# Reading a Binder Through Its Mutations: Seven Helical Turns Around a Phenylalanine

The residue to watch here is a phenylalanine on the target, because side chains from all three helices of the binder gather around it. The target is a universal stress protein from *Silvimonas*, and the binder is a minibinder of 77 residues.

Target sequence: MTTLLIPVDGSPHSLRAIERALAFKQQDQWTDLVILSVAPLLLGRTRGFFTTAQLNLLYERQTQEMQREAKAMLDKAGQPFNAMVVPGNTVDTILNVAADVGAAQIYMGTRGHGAAASLLLGSVANRVASLSDVPVTLVN

Starting binder sequence: DEAEEKLDDALEEFEEFREELGGDEIIEFLERIKEAAEKVAYNYEDDDEDDEEDEEFIALIRYFIAGVNIKIEEAER

This is the structural model for those sequences.
């Protein structure tokens, strides 16, 4: 059993990572799929600005939106998956979840929202690739 | 960090005066807070030094803005 972890945030780059995973499924490159979305942690004054009910609704809406298109793609392809949503620091959470689920590899988009075309790699992808204990495939 | 200080000041001002604000005034104040937060995110995205297009910080600010939109929706009811 070889588990593939794909962090998704709803960006086109994360969706292309899903496309790449589906293409490699035909080559038996992985057997189980986990998609992960990380909700940022608001702290201090920014957290205190909201009620607990508002924070819960925010978490539900944002994590659902992060995964909406990825889930639709996987459902259309008939591909089973496990979906996880976790609050925390993005890089740390990706690495911790990879360990917790026993991921053999990670697929990620190379660039985040709004990155200039001249940038080779967004900061999240760069830090995950630098710190990961398992192979990381970066998808353009 | 001037933009971040302005956001903090706007948040404090809203909390100080919120009980005195009417419905439309609450929405205007929330829109000003959202605009301040958008400026903070813009300053990080437009940094010419390259390196620190800090995706995590930008994501945090956008998440905060989405939360402000929830407050606006509640005020519009």
């Amino acid at each position: 059993m070889t588990t593939l972890l794909i962090p998704v945030d709803g960006s086109p780059h994360s969706l292309r990572a899903i496309e790449r995973a589906l293409a490699f499924k035909q080559q038996d490159q992985w057997t189980d799929l986990v998609i992960l979305s990380v909700a940022p942690l608001l702290l201090g004054r920014t957290r205190g600005f909201f009620t607990t009910a508002q924070l819960n609704l925010l978490y539900e809406r944002q994590t659902q939106e992060m995964q909406r298109e990825a889930k639709a793609m996987l459902d259309k392809a008939g591909q089973p998956f496990n979906a996880m949503v976790v609050p925390g620091n993005t890089v740390d959470t990706i690495l911790n979840v990879a360990a917790d689920v026993g991921a053999a590899q990670i697929y990620m988009g190379t660039r985040g929202h709004g990155a200039a075309a001249s940038l080779l790699l967004g900061s999240v992808a760069n830090r995950v690739a630098s710190l990961s204990d398992v192979p990381v495939t970066l998808v353009n | 960090d001037e933009a971040e200080e302005k956001l903090d000041d706007a948040l404090e001002e809203f909390e100080e005066f919120r009980e005195e604000l009417g419905g439309d005034e609450i929405i205007e104040f929330l829109e000003r807070i959202k605009e301040a937060a958008e400026k903070v995110a813009y300053n990080y995205e437009d940094d010419d030094e390259d390196d620190e297009e800090d995706e995590e910080f930008i994501a945090l600010i956008r998440y905060f803005i989405a939360g402000v939109n929830i407050k606006i929706e509640e005020a519009e009811r």

That phenylalanine is the target's F49. In the starting design, the binder's L11 and F14 (helix 1), L30 and I33 (helix 2), and F64 and K71 (helix 3) all rest against it. Helix 3 does most of the remaining work. Its L60 and Y63 cover the target's P40 and L42, its I70 meets L57 and L58, and its E55 and E56 bond with the target around T90, S123 and V124.

Everything below, structures and binding outcomes alike, comes from computation; nothing was measured at the bench. Each design is built on the best design so far and compared with it.

## 1. E15G, D54Q, E55L and L60A

Here's my read on E15G, D54Q, E55L and L60A together: probably no real difference in affinity. The starting design stays the best so far.

The big changes are on helix 3. E55 uses its side chain to hydrogen-bond the target's backbone at G112 and V124, and its own backbone bonds to S123. L55 gives all that up and settles against G114. L60 covers the target's P40 and L42, while the smaller A60 meets only L43. E15 and D54 make only slight contact to begin with, and their replacements make none that lasts. Some compensation appears nearby, where the binder's D50 now bonds to S123 and F57 and A59 find new neighbors. That may be why the prediction holds level, though four mutations at once can't be told apart.

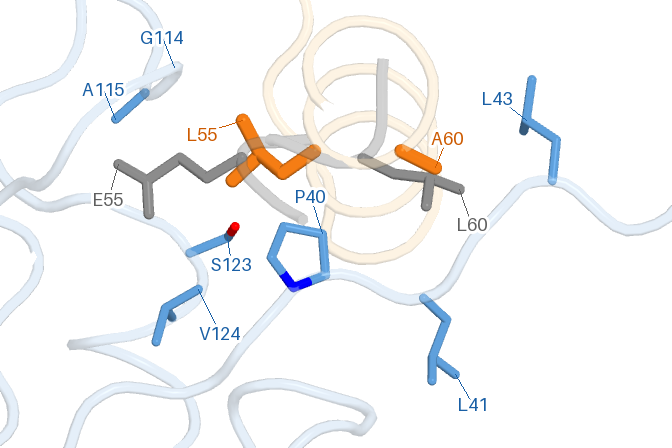
E55L and L60A near the target's P40, L43, G114, S123 and V124, with the old side chains in gray, the new ones in orange and the target's residues in blue. These views use one predicted model apiece and draw its polar contacts as dashes; some don't hold up in repeat predictions, and the text doesn't count them.

## 2. E55V, E56W, R62L and G67M

Scoring E55V, E56W, R62L and G67M suggests much poorer binding to the target, so none of them is kept.

All four sit on helix 3. E55 has the bonds described above. E56 forms a salt bridge with the target's R127 and hydrogen-bonds to N89 and to the backbone of T90. R62 and G67 only graze the target. With the mutations in place, the model no longer settles on a reliable way to dock the binder, so there are no new contacts to read. A likely factor is that valine and tryptophan can't replace the charge of two neighboring glutamates, but the blame can't be divided among the four.

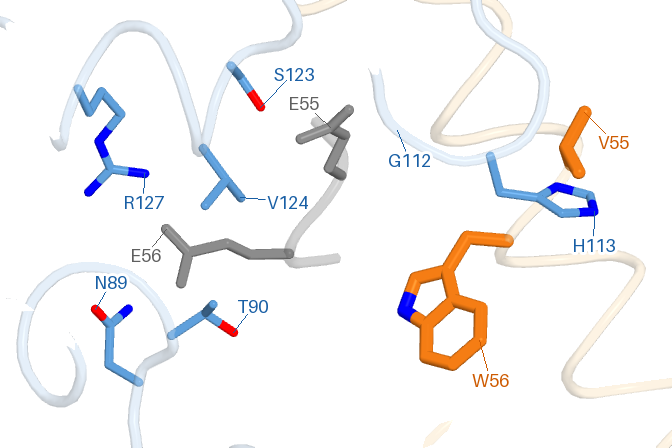
E56W and E55V laid onto the earlier design's pose, near the target's N89, T90, G112, S123, V124 and R127.

## 3. L30K, E53A, L60M and F64Q

With L30K, E53A, L60M and F64Q installed, the binder is likely far looser than the best design so far, which stays unchanged.

L30 and F64 both rest against the target's F49, and F64 also reaches T46 and F50. L60 covers P40 and L42. E53 bonds to S123 through its backbone. Again the model finds no placement it can trust. My inference is that a charged lysine and a polar glutamine are poor company for F49, a nonpolar aromatic residue. Which of the four mutations does the damage is still open.

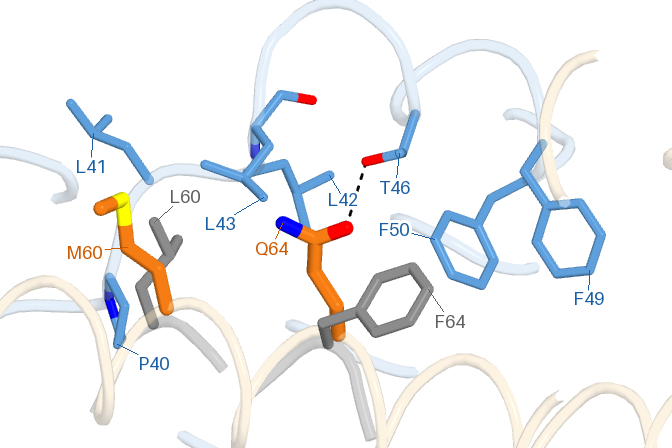
F64Q and L60M near the target's P40, L42, T46, F49 and F50.

## 4. L60M

With L60M installed on its own, the binder should prove a superior one, by prediction. The mutation is carried forward, and every later design contains it unless noted.

L60 sits mid-helix 3 against the target's P40 and L42. M60 keeps L42, lets go of P40 and reaches T46 instead. The surroundings shift in both directions: E55 now touches S123 but loses its bond to the backbone of G112, E56 loses its bond to N89, and Y63 leaves A39. Methionine is nonpolar like leucine but longer and more flexible, which probably helps it fit this patch. The result also suggests that L60M isn't what sinks the previous design.

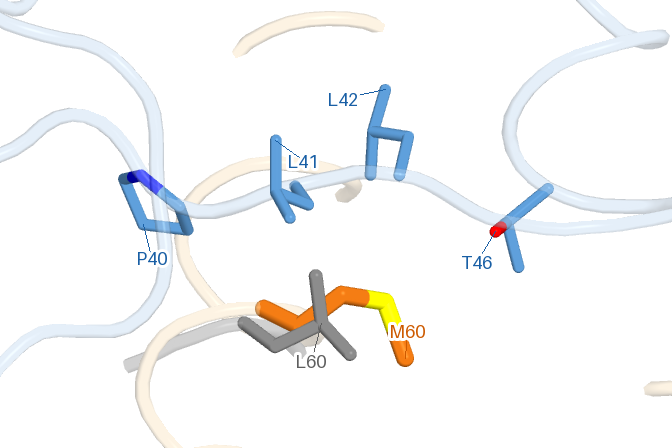
L60M near the target's P40, L42 and T46.

## 5. E56D

Summary for E56D: a neutral change, as predicted. The best design so far stays as it was.

E56 lies on helix 3 beside the target's T90. Its side chain hydrogen-bonds to T90, including the backbone there, and also lies against that residue. D56 keeps both hydrogen bonds and loses only the packing. Aspartate carries the same negative charge on a shorter side chain, so it is reasonable to infer that the bonds matter more here than the extra length.

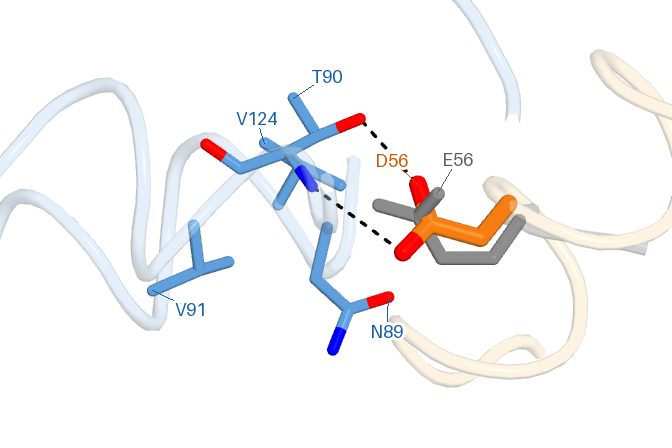
E56D near the target's N89, T90, V91 and V124.

## 6. E15D, E56Q, F64L and K71R

Here's my read on E15D, E56Q, F64L and K71R: probably a loss in affinity, a plain one. None is carried forward.

F64 touches the target's T46, F49 and F50, and L64 keeps T46 and F50 but not F49. K71 hydrogen-bonds to the backbone of F49 and to Q54; R71 keeps the first bond and drops the second. Q56 holds both bonds at T90 without the packing. D15 sits near R45 with only slight contact. Elsewhere, M60 slips off T46 and E52 leaves R127. Losing an aromatic ring beside F49 may contribute, but the four mutations are not separated.

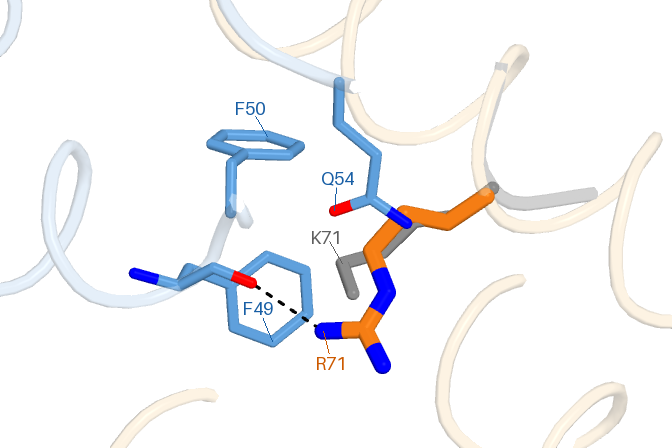
K71R near the target's F49, F50 and Q54.

## 7. L30Y

Scoring L30Y suggests essentially unchanged binding to the target, and the best design so far keeps its leucine.

Position 30 is on helix 2, facing the target's F49. Both the leucine and the tyrosine rest against that ring. The binder's V68 joins them there, while M60 loses T46 and E74 loses its packing on Q54. Tyrosine is aromatic and mostly nonpolar, so it plausibly suits F49 about as well as leucine does.

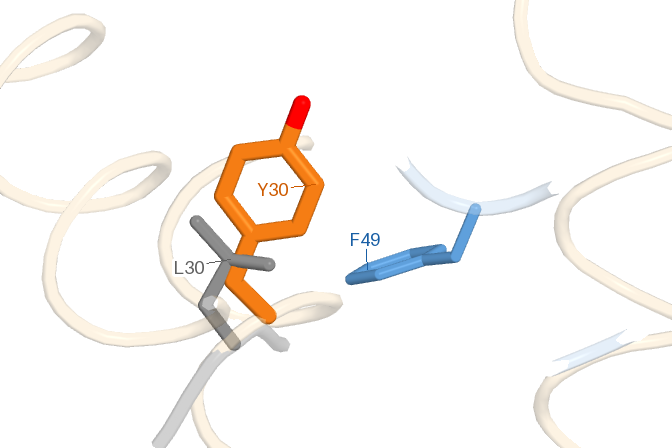
L30Y near the target's F49.

## 8. D51S

With D51S, the binder is likely on par with the best design so far, which carries on unchanged.

D51 is in the loop leading into helix 3, and its backbone hydrogen-bonds to the target's S123. S51 is still close to S123 but no longer makes that bond, and E52 loses its own backbone bond to the same residue. In exchange, D50 picks up a bond to S123. The swap of one partner for another may explain the level result: this loop seems to have more than one way to reach S123.

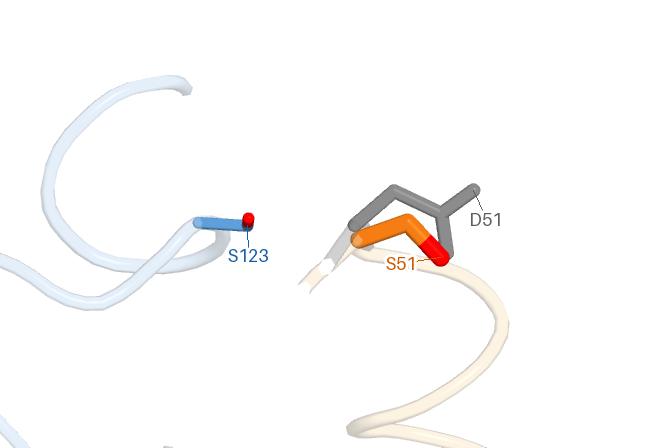
D51S near the target's S123.

## 9. E73W

With E73W installed, the binder should prove an equivalent one, at least in the model. The mutation isn't kept.

E73 sits near the end of helix 3 and forms a salt bridge with the target's R61. W73 loses it and finds no lasting contact of its own. Swapping a charged partner for a bulky aromatic one looks costly on paper, yet the prediction barely moves. The inference is that this salt bridge adds little to the predicted binding.

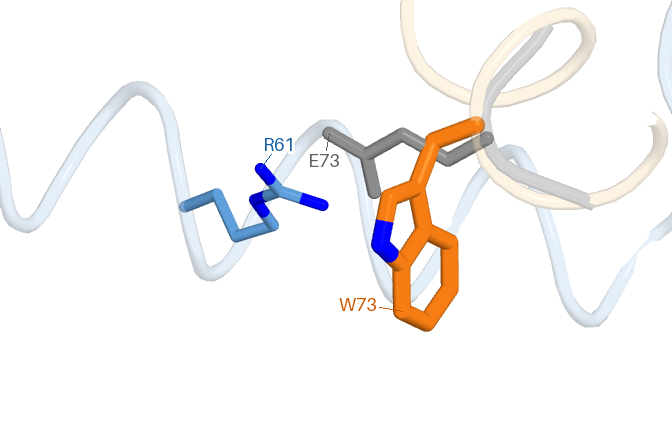
E73W near the target's R61.

## 10. E15M

Summary for E15M: another neutral change by prediction, with no update to the best design so far.

E15 is on helix 1, at the edge of the target's F49, where it makes only slight contact. M15 lies against that ring properly, as a nonpolar side chain might be expected to. The added contact doesn't translate into a predicted gain. Perhaps F49 is already well covered by its other neighbors, though the contacts alone don't settle it.

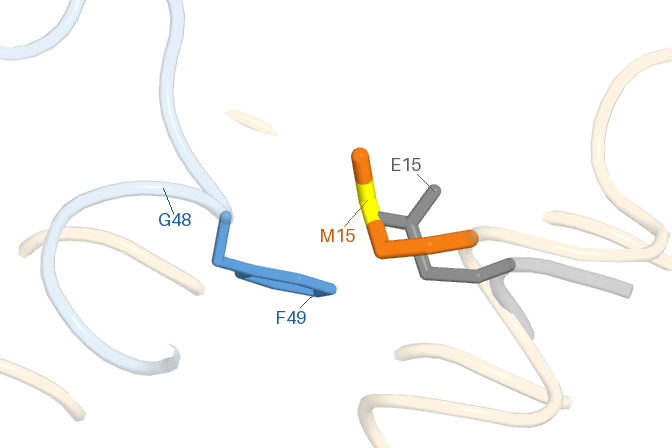
E15M near the target's G48 and F49.

## 11. E12M, L30Y, D50N and E52V

Here's my read on E12M, L30Y, D50N and E52V: probably a gain in affinity, and a clear one. All four are carried forward together with L60M.

On helix 1, M12 still lies against the target's R45 but gives up E12's salt bridge with it. On helix 3, E52 has a salt bridge with R127, contact with V91 and a backbone bond to S123; V52 trades these for packing on S123 and V124. N50 keeps the backbone bond to S123 that D50 has, and Y30 stays on F49, with V68 joining it. D51 loses its backbone bond to S123, and E74 its packing on Q54.

So the prediction improves even though two salt bridges vanish. Perhaps the added nonpolar side chains more than repay them. L30Y is neutral when tried alone, but nothing here shows how the gain is shared among the four.

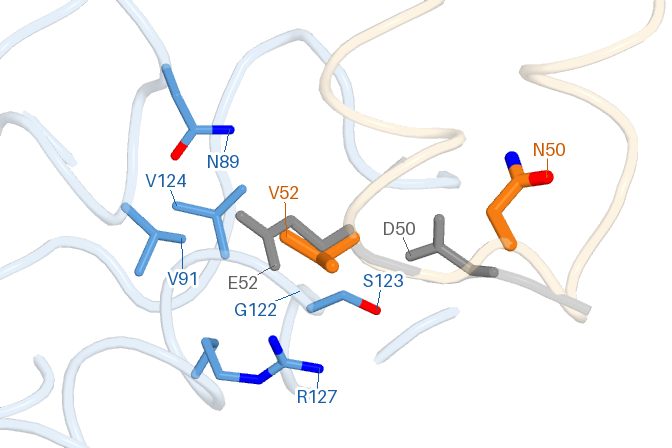
E52V and D50N near the target's V91, S123, V124 and R127.

## 12. A36L, E56D, N69D and K71A

Scoring A36L, E56D, N69D and K71A suggests unchanged binding to the target, so the best design so far stands.

Positions 36 and 69 make no lasting contact before or after. D56 again keeps its hydrogen bonds at T90 and loses the packing. The striking change is at 71, where the lysine bonds to Q54 and to the backbone of F49, and the alanine only brushes Q54. New contacts turn up elsewhere: R18 bonds to the backbone of G48, V52 reaches V91 and V68 reaches F50. These may offset the loss of the lysine, which looks less essential than its contacts imply.

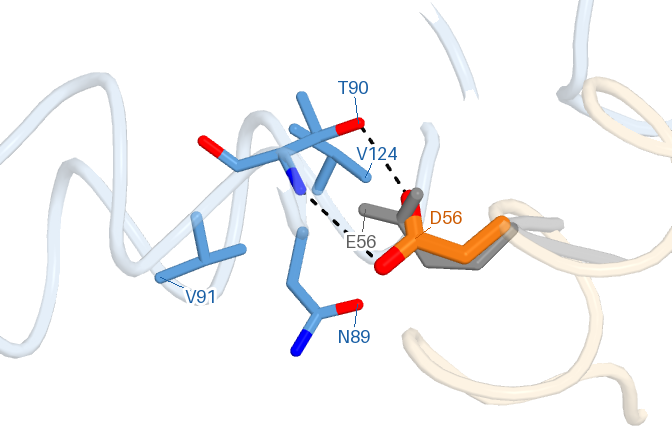
E56D near the target's N89, T90, V91 and V124.

## 13. Y30W, I33T, E55K and E73K

With Y30W, I33T, E55K and E73K, the binder is likely much looser than the best design so far, which is left as it is.

Y30 and I33 both cover the target's F49 from helix 2. E55 touches G114, A115, G122 and S123, and bonds to S123 and to the backbone of V124. E73 pairs with R61. The mutated binder has no docked arrangement the model will stand behind. One plausible reason is charge: two acids become lysines, and K73 would face the positively charged R61. The four mutations remain entangled, however.

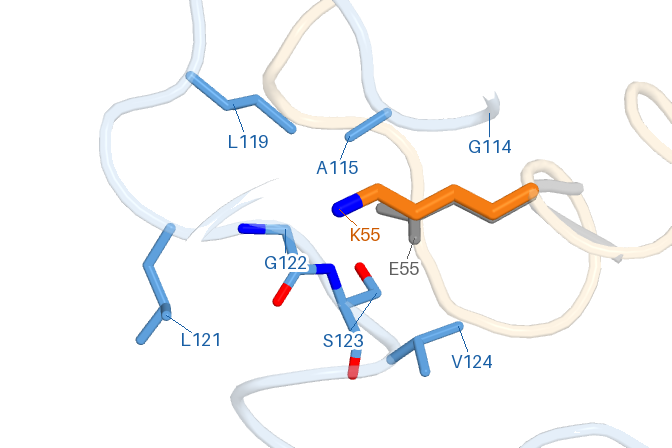
E55K laid onto the earlier design's pose, near the target's G114, A115, G122, S123 and V124.

## 14. L11A

With L11A installed, the binder should prove an inferior one, by a plain margin in the prediction. L11 stays.

L11 is on helix 1, lying against the target's R45 and F49. A11 only skims them. The loss spreads, as D8 and E15 both drop their salt bridges with R45 and V68 leaves F49. L7 gains T46 and E74 regains Q54, apparently not enough to compensate. Alanine is nonpolar too, so the likely problem is size: it is too small to fill leucine's place.

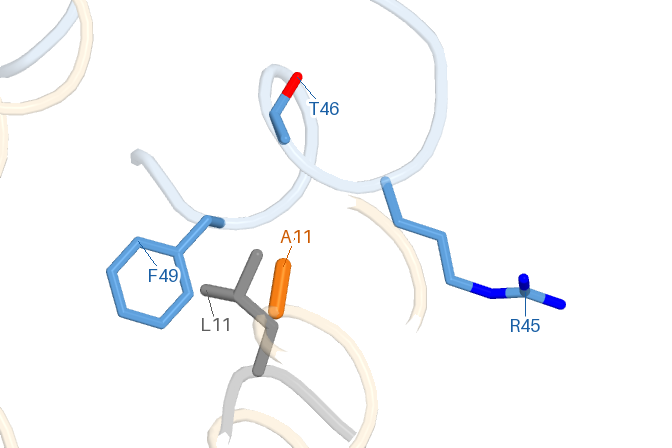
L11A near the target's R45, T46 and F49.

## 15. I70E

Summary for I70E: a severe setback, as modelled. The isoleucine stays.

I70, late in helix 3, nestles among the target's L57, L58 and R61. E70 does form a salt bridge with R61, but its contacts with the two leucines are gone and the whole binder shifts on the target. E15 loses its salt bridge with R45, A66 leaves Q62, and K71 loses its bond to the backbone of F49. The likely reason is that a charged side chain is a poor match for two leucines, and one salt bridge doesn't make up for it.

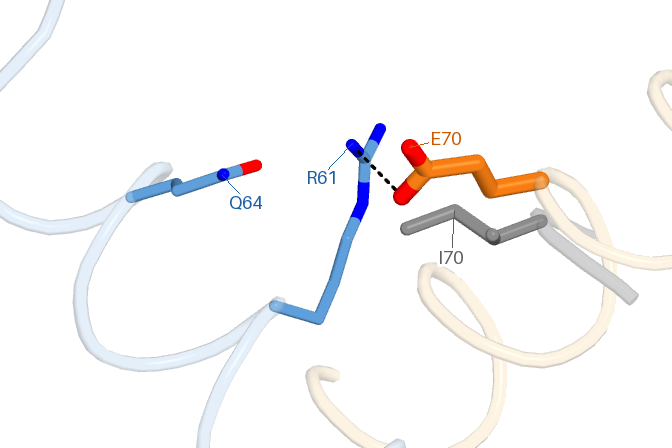
I70E near the target's R61 and Q64, with the old binder laid onto the new pose.

## 16. V52A

Here's my read on V52A: probably no real difference in affinity. The valine remains in the best design so far.

V52, at the start of helix 3, touches the target's S123 and V124. A52 keeps both and also meets R127. Nearby, D48 finds L119, while E55 loses its side-chain bond to S123. Both residues are small and nonpolar, which probably explains why the exchange costs so little.

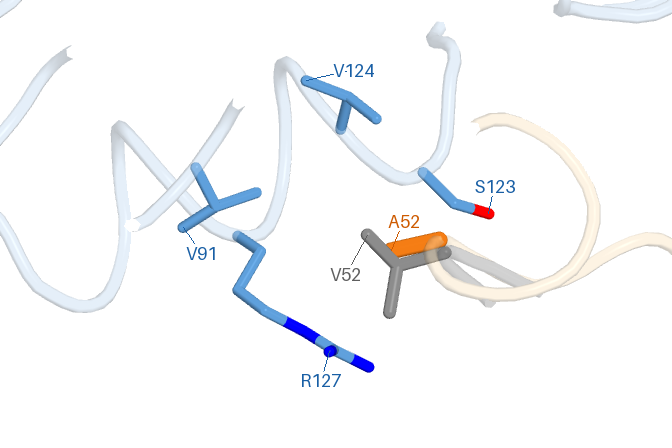
V52A near the target's V91, S123, V124 and R127.

## 17. L11H, D47E, I58V and K71H

Scoring L11H, D47E, I58V and K71H suggests far poorer binding to the target, and none is adopted.

L11 covers the target's R45 and F49, and K71 bonds to Q54 and the backbone of F49. D47 and I58 make only passing contact, with A116 and G114. Once more, the model can't place the mutated binder with any confidence. Replacing L11 with a more polar histidine is a reasonable suspect, since trimming that leucine already hurts on its own, but the design doesn't isolate it.

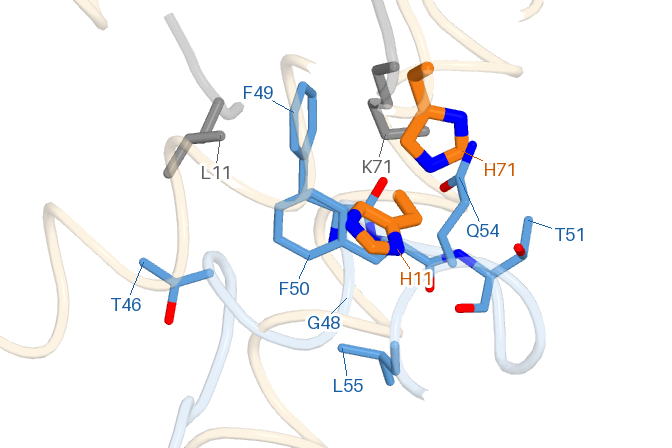
K71H and L11H laid onto the earlier design's pose, near the target's F49, F50 and Q54.

## The best design overall

The predicted best is the design that combines L60M with E12M, L30Y, D50N and E52V. It is modelled as a plain improvement on the starting binder, with a confident predicted interface.

Final binder sequence: DEAEEKLDDALMEFEEFREELGGDEIIEFYERIKEAAEKVAYNYEDDDENDVEDEEFIAMIRYFIAGVNIKIEEAER

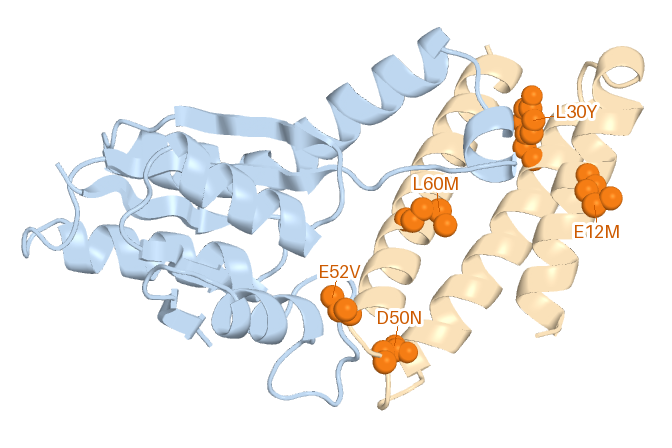
The whole final complex, with the target in pale blue, the binder in pale orange and the side chains that differ from the start shown as orange spheres.

## What this target wants from a binder

The predictions favor a nonpolar surface around the target's F49. Position 11 has the clearest evidence: it wants a leucine-sized nonpolar side chain, since alanine alone weakens the predicted binding. Position 30 accepts leucine or tyrosine. Lysine and tryptophan there appear only in groups that fail badly, so neither is judged on its own. F64 probably belongs with this cluster, but its replacements were also tested only in company.

Position 70 should stay nonpolar to meet L57 and L58. Glutamate there is the most damaging single mutation, even with a new salt bridge to R61. At position 60, methionine is the best choice seen, and its advantage over leucine is isolated.

Near T90, position 56 wants an acid that can hydrogen-bond, and aspartate serves about as well as glutamate. Around S123, small nonpolar residues suit position 52, and the loop before it tolerates some change.

Not every visible contact earns its keep. The salt bridge from E73 seems dispensable, and K71 can become alanine within a neutral group, although arginine and histidine appear in groups that do worse. E55 is similarly unsettled: leucine fits in a neutral group, while valine and lysine sit in failing ones.

The main things to avoid are charge against the leucines, a shrunken side chain at position 11, and judging a mutation by its count of polar bonds alone.